Interviewer: The target is a Streptomyces protein annotated as serine/arginine repetitive matrix protein 1, possibly just one domain of it. Its partner is a 63-residue minibinder.

Target sequence: MATTDRFRDAVDNRDLAALEDLFTEDIHLYSPVKFTPFEGKQMVLGLFGVLFRTFEDFRYIGDLSGTAQTSGDGTSAPSTILLFRAKAGGKEIHGIDLLHFDDDGRIKEFTVMVRPQSAVHALGEAVLAGLVSAGLAPAPTGR

Starting binder: MSKEDLILIREIMLDYMDIQAPEYMKEHFFADGLEKKELEEAYERFKEKMHGLLRQVDELIAQ

Predicted complex (target, then binder):
């Protein structure tokens, strides 16, 4: 699928400008590190900047396309699962990027799923630190 | 996509559903101030979406 290939290339090249062209303005990203989604193209691009500095040895190892229900309103949309491996905080990660496309083929919703639990914890700590350093999240109070 | 990759996708989805249980989310991540009932309702919607995806993956594994 053309958008999936462009997305994979953008991630491989750490190309935020290319990602900006692929996302809708109101994109929602559901992350393993917080329950409510990251909302809006600029916030999601900022998150990707942090992710590019956080993941080590990131690689996609498979993909699966079809239709799936979105998290926002539950409507069915063209969708792709991208299977990946990586490390974060010294922990090996098995993960999925689930992309939902709008009628123009842009990514309107993005869900990241990660295992195991210890890797989610390591990822969460690293992402929070990165968001704080980037001015995209407040520093945690007390711990 | 290989059957092994489909099984890995299935295992990732199942493990992730357990990790996202509301009690765990309130203690460890950005719980965002949701009331317990709201969080439980959101988790049920999340589970319905995940079970729908799992049904599709299971159908592919069975082929």
């Amino acid at each position: 699928m053309a958008t999936t290939d462009r997305f994979r290339d953008a991630v491989d090249n750490r190309d935020l400008a290319a990602l900006e062209d692929l996302f809708t303005e109101d994109i929602h990203l559901y992350s393993p590190v917080k329950f409510t989604p990251f909302e809006g193209k600029q916030m999601v691009l900022g998150l990707f900047g942090v992710l590019f500095r956080t993941f080590e040895d990131f690689r996609y190892i498979g993909d699966l396309s079809g239709t799936a229900q979105t998290s926002g309103d539950g409507t069915s949309a063209p969708s792709t699962i991208l299977l990946f491996r990586a490390k974060a905080g010294g922990k090996e990660i098995h993960g999925i990027d689930l992309l939902h496309f709008d009628d123009d083929g842009r990514i309107k919703e993005f869900t990241v799923m990660v295992r195991p639990q210890s890797a989610v914890h390591a990822l969460g700590e690293a992402v929070l630190a990165g968001l704080v350093s980037a001015g995209l999240a407040p520093a945690p109070t007390g711990r | 996509m290989s059957k092994e990759d489909l099984i890995l996708i299935r295992e990732i989805m199942l493990d992730y559903m357990d990790i996202q249980a509301p009690e765990y989310m309130k203690e460890h991540f950005f719980a965002d101030g949701l009331e317990k009932k709201e969080l439980e309702e959101a988790y049920e919607r999340f589970k319905e979406k995940m079970h729908g995806l799992l049904r599709q993956v299971d159908e592919l594994i069975a082929q």

What is the site like?

Designer: The binder's two helices lie against target strands, neighboring loops and part of a helix, a surface mixing hydrophobic and polar side chains. All structures and binding effects here come from computer modelling, not measurement.

Interviewer: What does the binder mutation Y16L do?

Designer: Predicted binding is far weaker. Y16, in helix 1, rests against target P32 and M113, whereas the mutant has no reliable placement. Leucine probably lacks the ring's reach and flat surface.

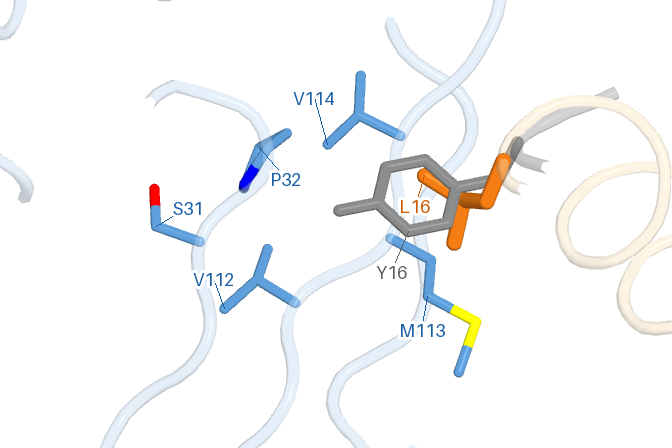
Y16L near target P32 and M113, overlaid on the earlier pose, with the old side chain gray, the new orange and target residues blue. Each close-up shows one of several predicted models, with close polar atoms joined by dashes; the discussion ignores those that don't recur across predictions.

Interviewer: And Q20D, a turn further along?

Designer: The calculation strongly disfavors it. Glutamine only grazes target P32 and F35, yet with aspartate the binding position becomes uncertain. Such light contacts explain little, though a charge may suit these nonpolar neighbors poorly.

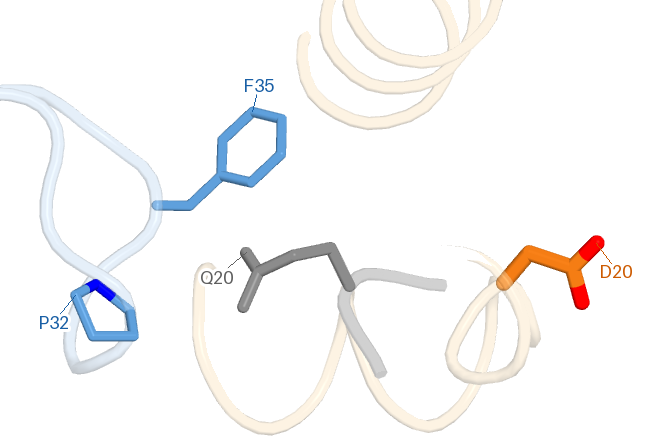
Q20D on the earlier pose, beside target P32 and F35.

Interviewer: What about I12M?

Designer: The modelled interface deteriorates sharply. From helix 1, isoleucine nestles against target H94, G95, I96, M113 and R115; methionine yields no dependable complex. Both are hydrophobic, so the compact, branched shape seems to matter.

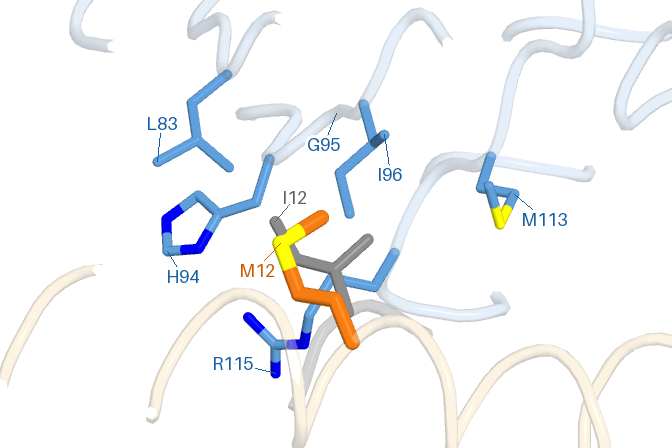
I12M among target H94, I96, M113 and R115.

Interviewer: How do D5E, D15G and Q20E fare together?

Designer: They are heavily disfavored, leaving the docking unresolved. In helix 1, D5 touches target L83, D15 forms a salt bridge with target R115, and Q20 brushes target P32 and F35. Glycine removes that bridge and may loosen the helix, but no mutation is isolated.

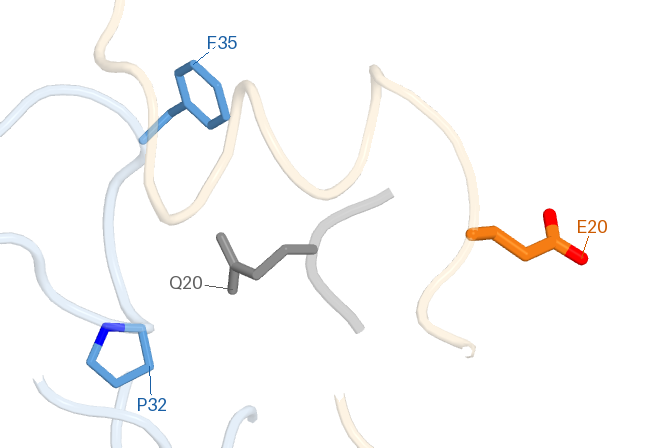
Q20E superposed on the earlier pose near target P32 and F35.

Interviewer: What happens with H51R, in helix 2?

Designer: Predicted binding is stronger, and this mutant becomes the working design. Neither side chain holds a steady target contact, so the effect appears indirect. Binder Q20 gains a hydrogen bond to the target's S31 backbone, binder Y24 gains one to target Q117, and binder F29 meets target H121. Meanwhile, binder L34 leaves target F35.

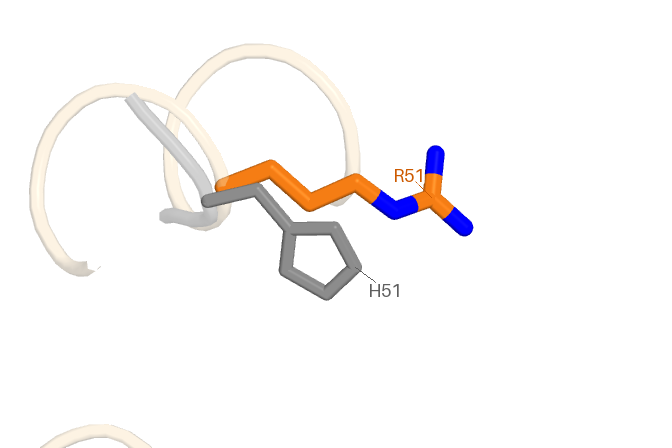
H51R, with no target residue near enough to draw.

Interviewer: Suppose it also carries P22V, L34A and E48R?

Designer: The modelled interface deteriorates greatly, with no trustworthy arrangement. Of the original residues, only L34 in helix 2 consistently touches the target, at T36. Alanine may sacrifice that packing, though the three effects cannot be separated.

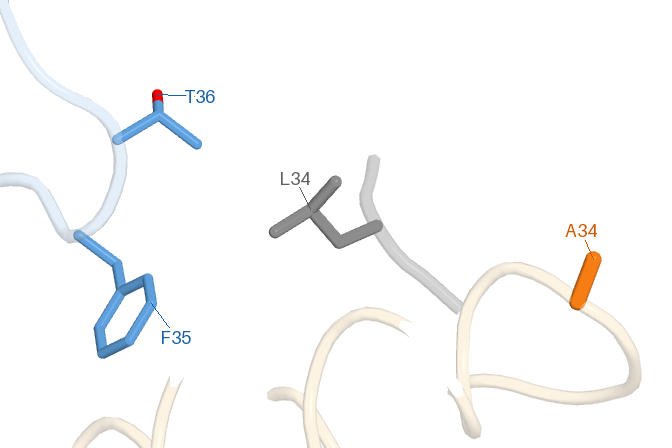
L34A over the earlier pose, beside target F35 and T36.

Interviewer: And I9F with Q20V and F29I, all in helix 1?

Designer: Predicted binding is much weaker. I9 fits against target I81, L83 and I96, Q20 hydrogen-bonds to the target backbone at S31 and P32, and F29 contacts target V33, V120 and H121. The mutant cannot be placed with confidence. Crowding by phenylalanine, valine's inability to make those bonds, or the lost ring could each contribute.

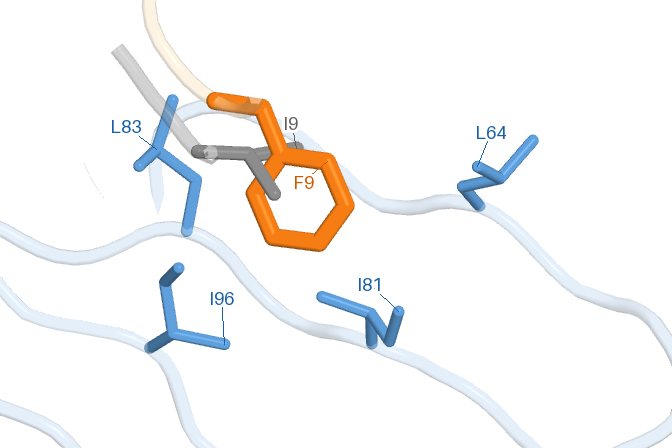
I9F facing target L64, I81, L83 and I96.

Interviewer: What does A62R do, near the end of helix 2?

Designer: It is disfavored by the calculation. Neither residue steadily engages the target, but binder D32 loses its packing and salt bridge with target K34. The contacts don't explain that distant change.

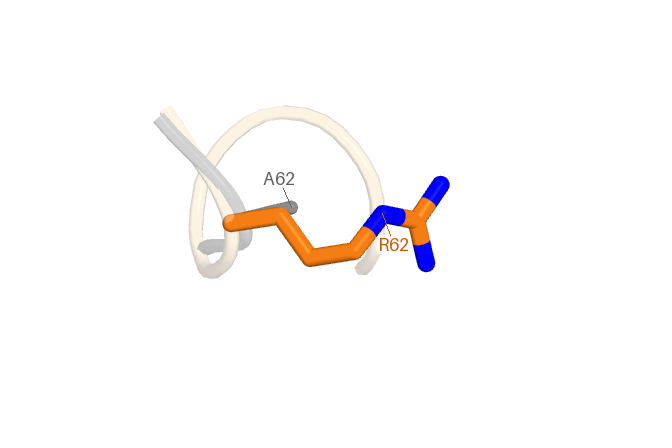
A62R, with no target residue within drawing range.

Interviewer: How about P22V, M25S and E48R?

Designer: The modelled interface improves greatly, and all three join H51R in the working design. In helix 1, position 22 stays clear of the target, and serine gives up methionine's contacts with target K34 and F35. In helix 2, R48 newly reaches target Q69. Binder E11 and Y16 gain packing against target R115 and S31, respectively. Binder Q20 trades its backbone hydrogen bond at target S31 for one at K34, while binder Y24 loses bonds to target Q117 and H121.

Perhaps the smaller serine lets helix 1 resettle against the loop. P22V and E48R also appear in the disfavored L34A mutant, so the difference points to M25S, retaining L34, or both.

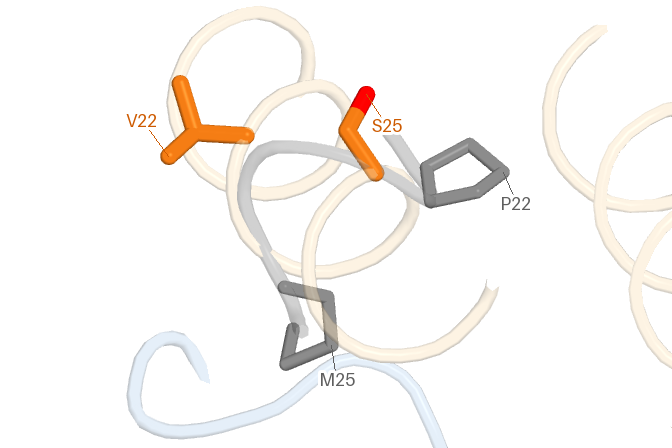
M25S and P22V, with the old binder overlaid on the new pose and no target residue close enough to show.

Interviewer: What follows from L8K?

Designer: Predicted binding is far weaker. This helix 1 leucine lies against target L83 and H94, and lysine leaves no convincing pose. Partly burying a charge there is probably costly.

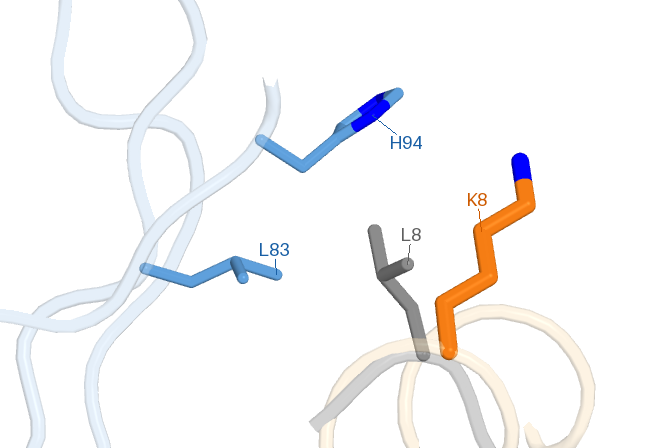
L8K on the earlier pose, near target L83 and H94.

Interviewer: And D5F?

Designer: The calculation heavily disfavors it. Aspartate touches target L83, but phenylalanine gives no settled complex despite that hydrophobic neighbor. The ring may be too bulky, or aspartate may stabilize the start of the helix.

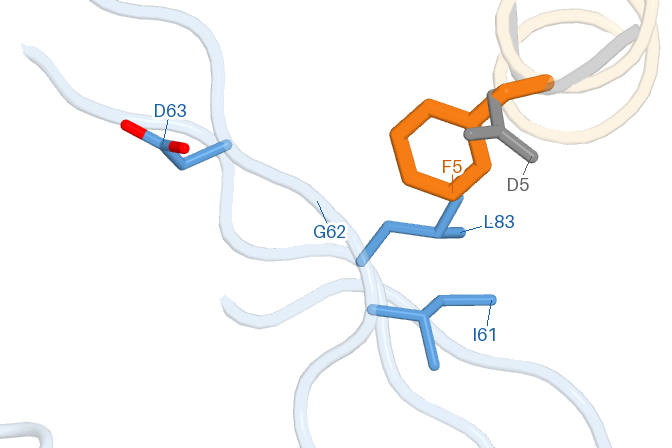
D5F overlaid on the earlier pose by target I61, G62, D63 and L83.

Interviewer: What about E23Q, in helix 1?

Designer: Predicted binding is essentially unchanged, so the working design keeps E23. Glutamate lies along target V33, K34 and F35. Glutamine retains the latter two contacts and hydrogen-bonds to the target backbone at P32 and V33, suggesting the charge is dispensable.

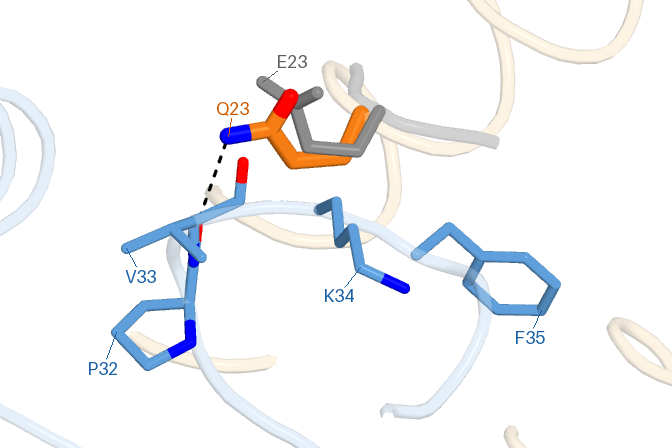
E23Q alongside target P32, V33, K34 and F35.

Interviewer: How do E11D, M13I and Q56K fare?

Designer: The modelled interface deteriorates severely, and its geometry becomes uncertain. In helix 1, E11 pairs with target R115 and M13 touches target M113; in helix 2, Q56 bonds to the target's T67 backbone. Shorter reach, added branching or altered hydrogen bonding might be responsible.

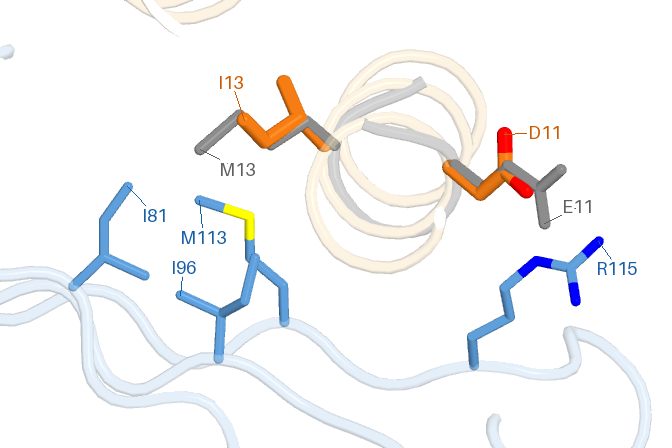
M13I and E11D on the earlier pose, with target I81, I96, M113 and R115.

Interviewer: And D5A, I9R and R48K?

Designer: That combination is strongly disfavored. D5 contacts target L83, I9 the target's I81, L83 and I96, and R48 target Q69, while the mutant finds no clear seat. Arginine in a hydrophobic patch is a plausible cause, though it isn't tested alone.

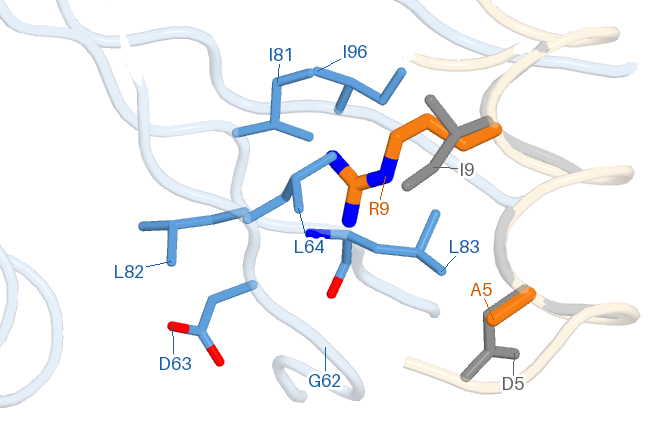
I9R and D5A over the earlier pose, near target I81, L83 and I96.

Interviewer: What happens with I12W, F46L and K49Y?

Designer: Predicted binding is much weaker. W12 gains target L83 but loses G95 and M113, and binder L8 loses target L83 and H94, perhaps displaced by the large ring. In helix 2, L46 still touches target F35. Y49 keeps a hydrogen bond to target H100, but lacks lysine's bonds to target S71 and T111 and its salt bridge with E109. Each mutation's share is unknown.

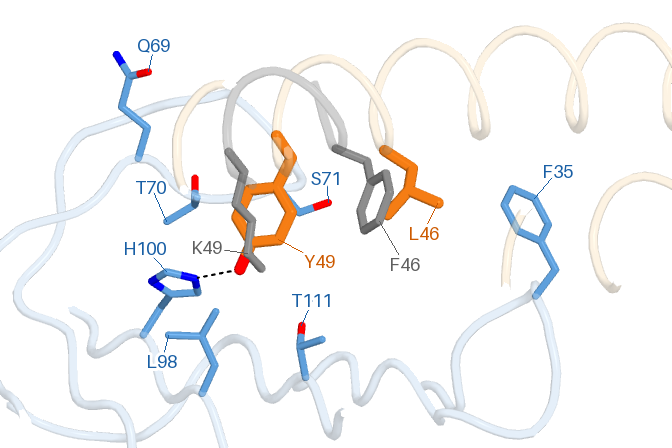
K49Y and F46L with target F35, Q69, S71, H100 and T111.

Interviewer: What does D15N do?

Designer: The modelled interface holds about level, and D15 stays. Aspartate contacts target Q117 and forms a salt bridge with target R115, whereas asparagine only skims target V114 and R115. Binder E11 also loses packing against target R115, and binder K49 its bond to target H100. The D15 bridge therefore seems inessential.

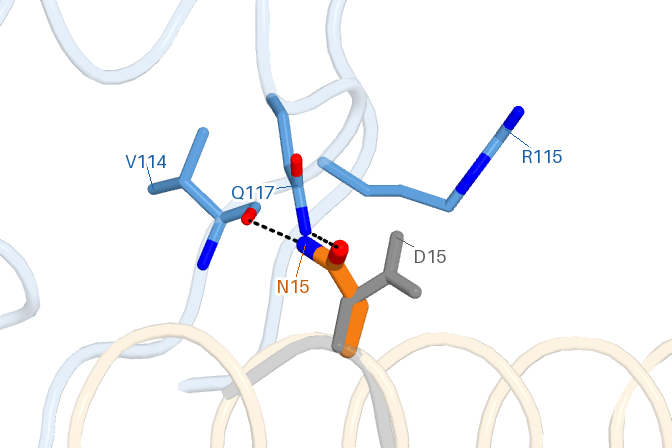
D15N beside target V114, R115 and Q117.

Interviewer: Which design comes out best overall?

Designer: The one carrying P22V, M25S, E48R and H51R, with a confidently modelled interface and far stronger predicted binding than the start.

Final binder: MSKEDLILIREIMLDYMDIQAVEYSKEHFFADGLEKKELEEAYERFKRKMRGLLRQVDELIAQ

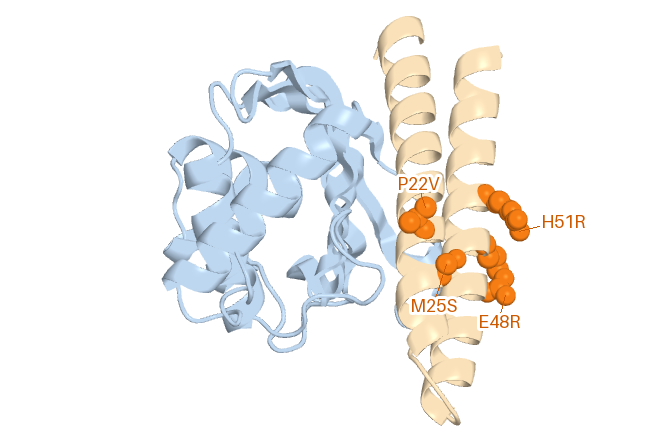
The final complex, with the target pale blue, the binder pale orange and changed side chains as orange spheres.

Interviewer: So what does this target want from a binder?

Designer: The predictions favor closely fitted hydrophobic side chains on the target's strands, from binder L8, I9 and I12, plus aromatic Y16 against target P32 and M113. They favor keeping binder D5, and glutamine at 20 to reach the loop backbone. In the preferred model, binder Y24, L39, A42, Y43 and F46 surround target F35, while binder K49 supplies a positive charge to target E109 and hydrogen bonds nearby. Binder R51 is favored without direct contact, and V22, S25 and R48 as a group. Neutral amides are tolerated at binder positions 15 and 23.

The calculations argue against lysine at binder position 8, phenylalanine at 5, leucine at 16, aspartate at 20 and even methionine at 12. Bulky or charged replacements at 9 also look risky, though that evidence comes only from combined mutations.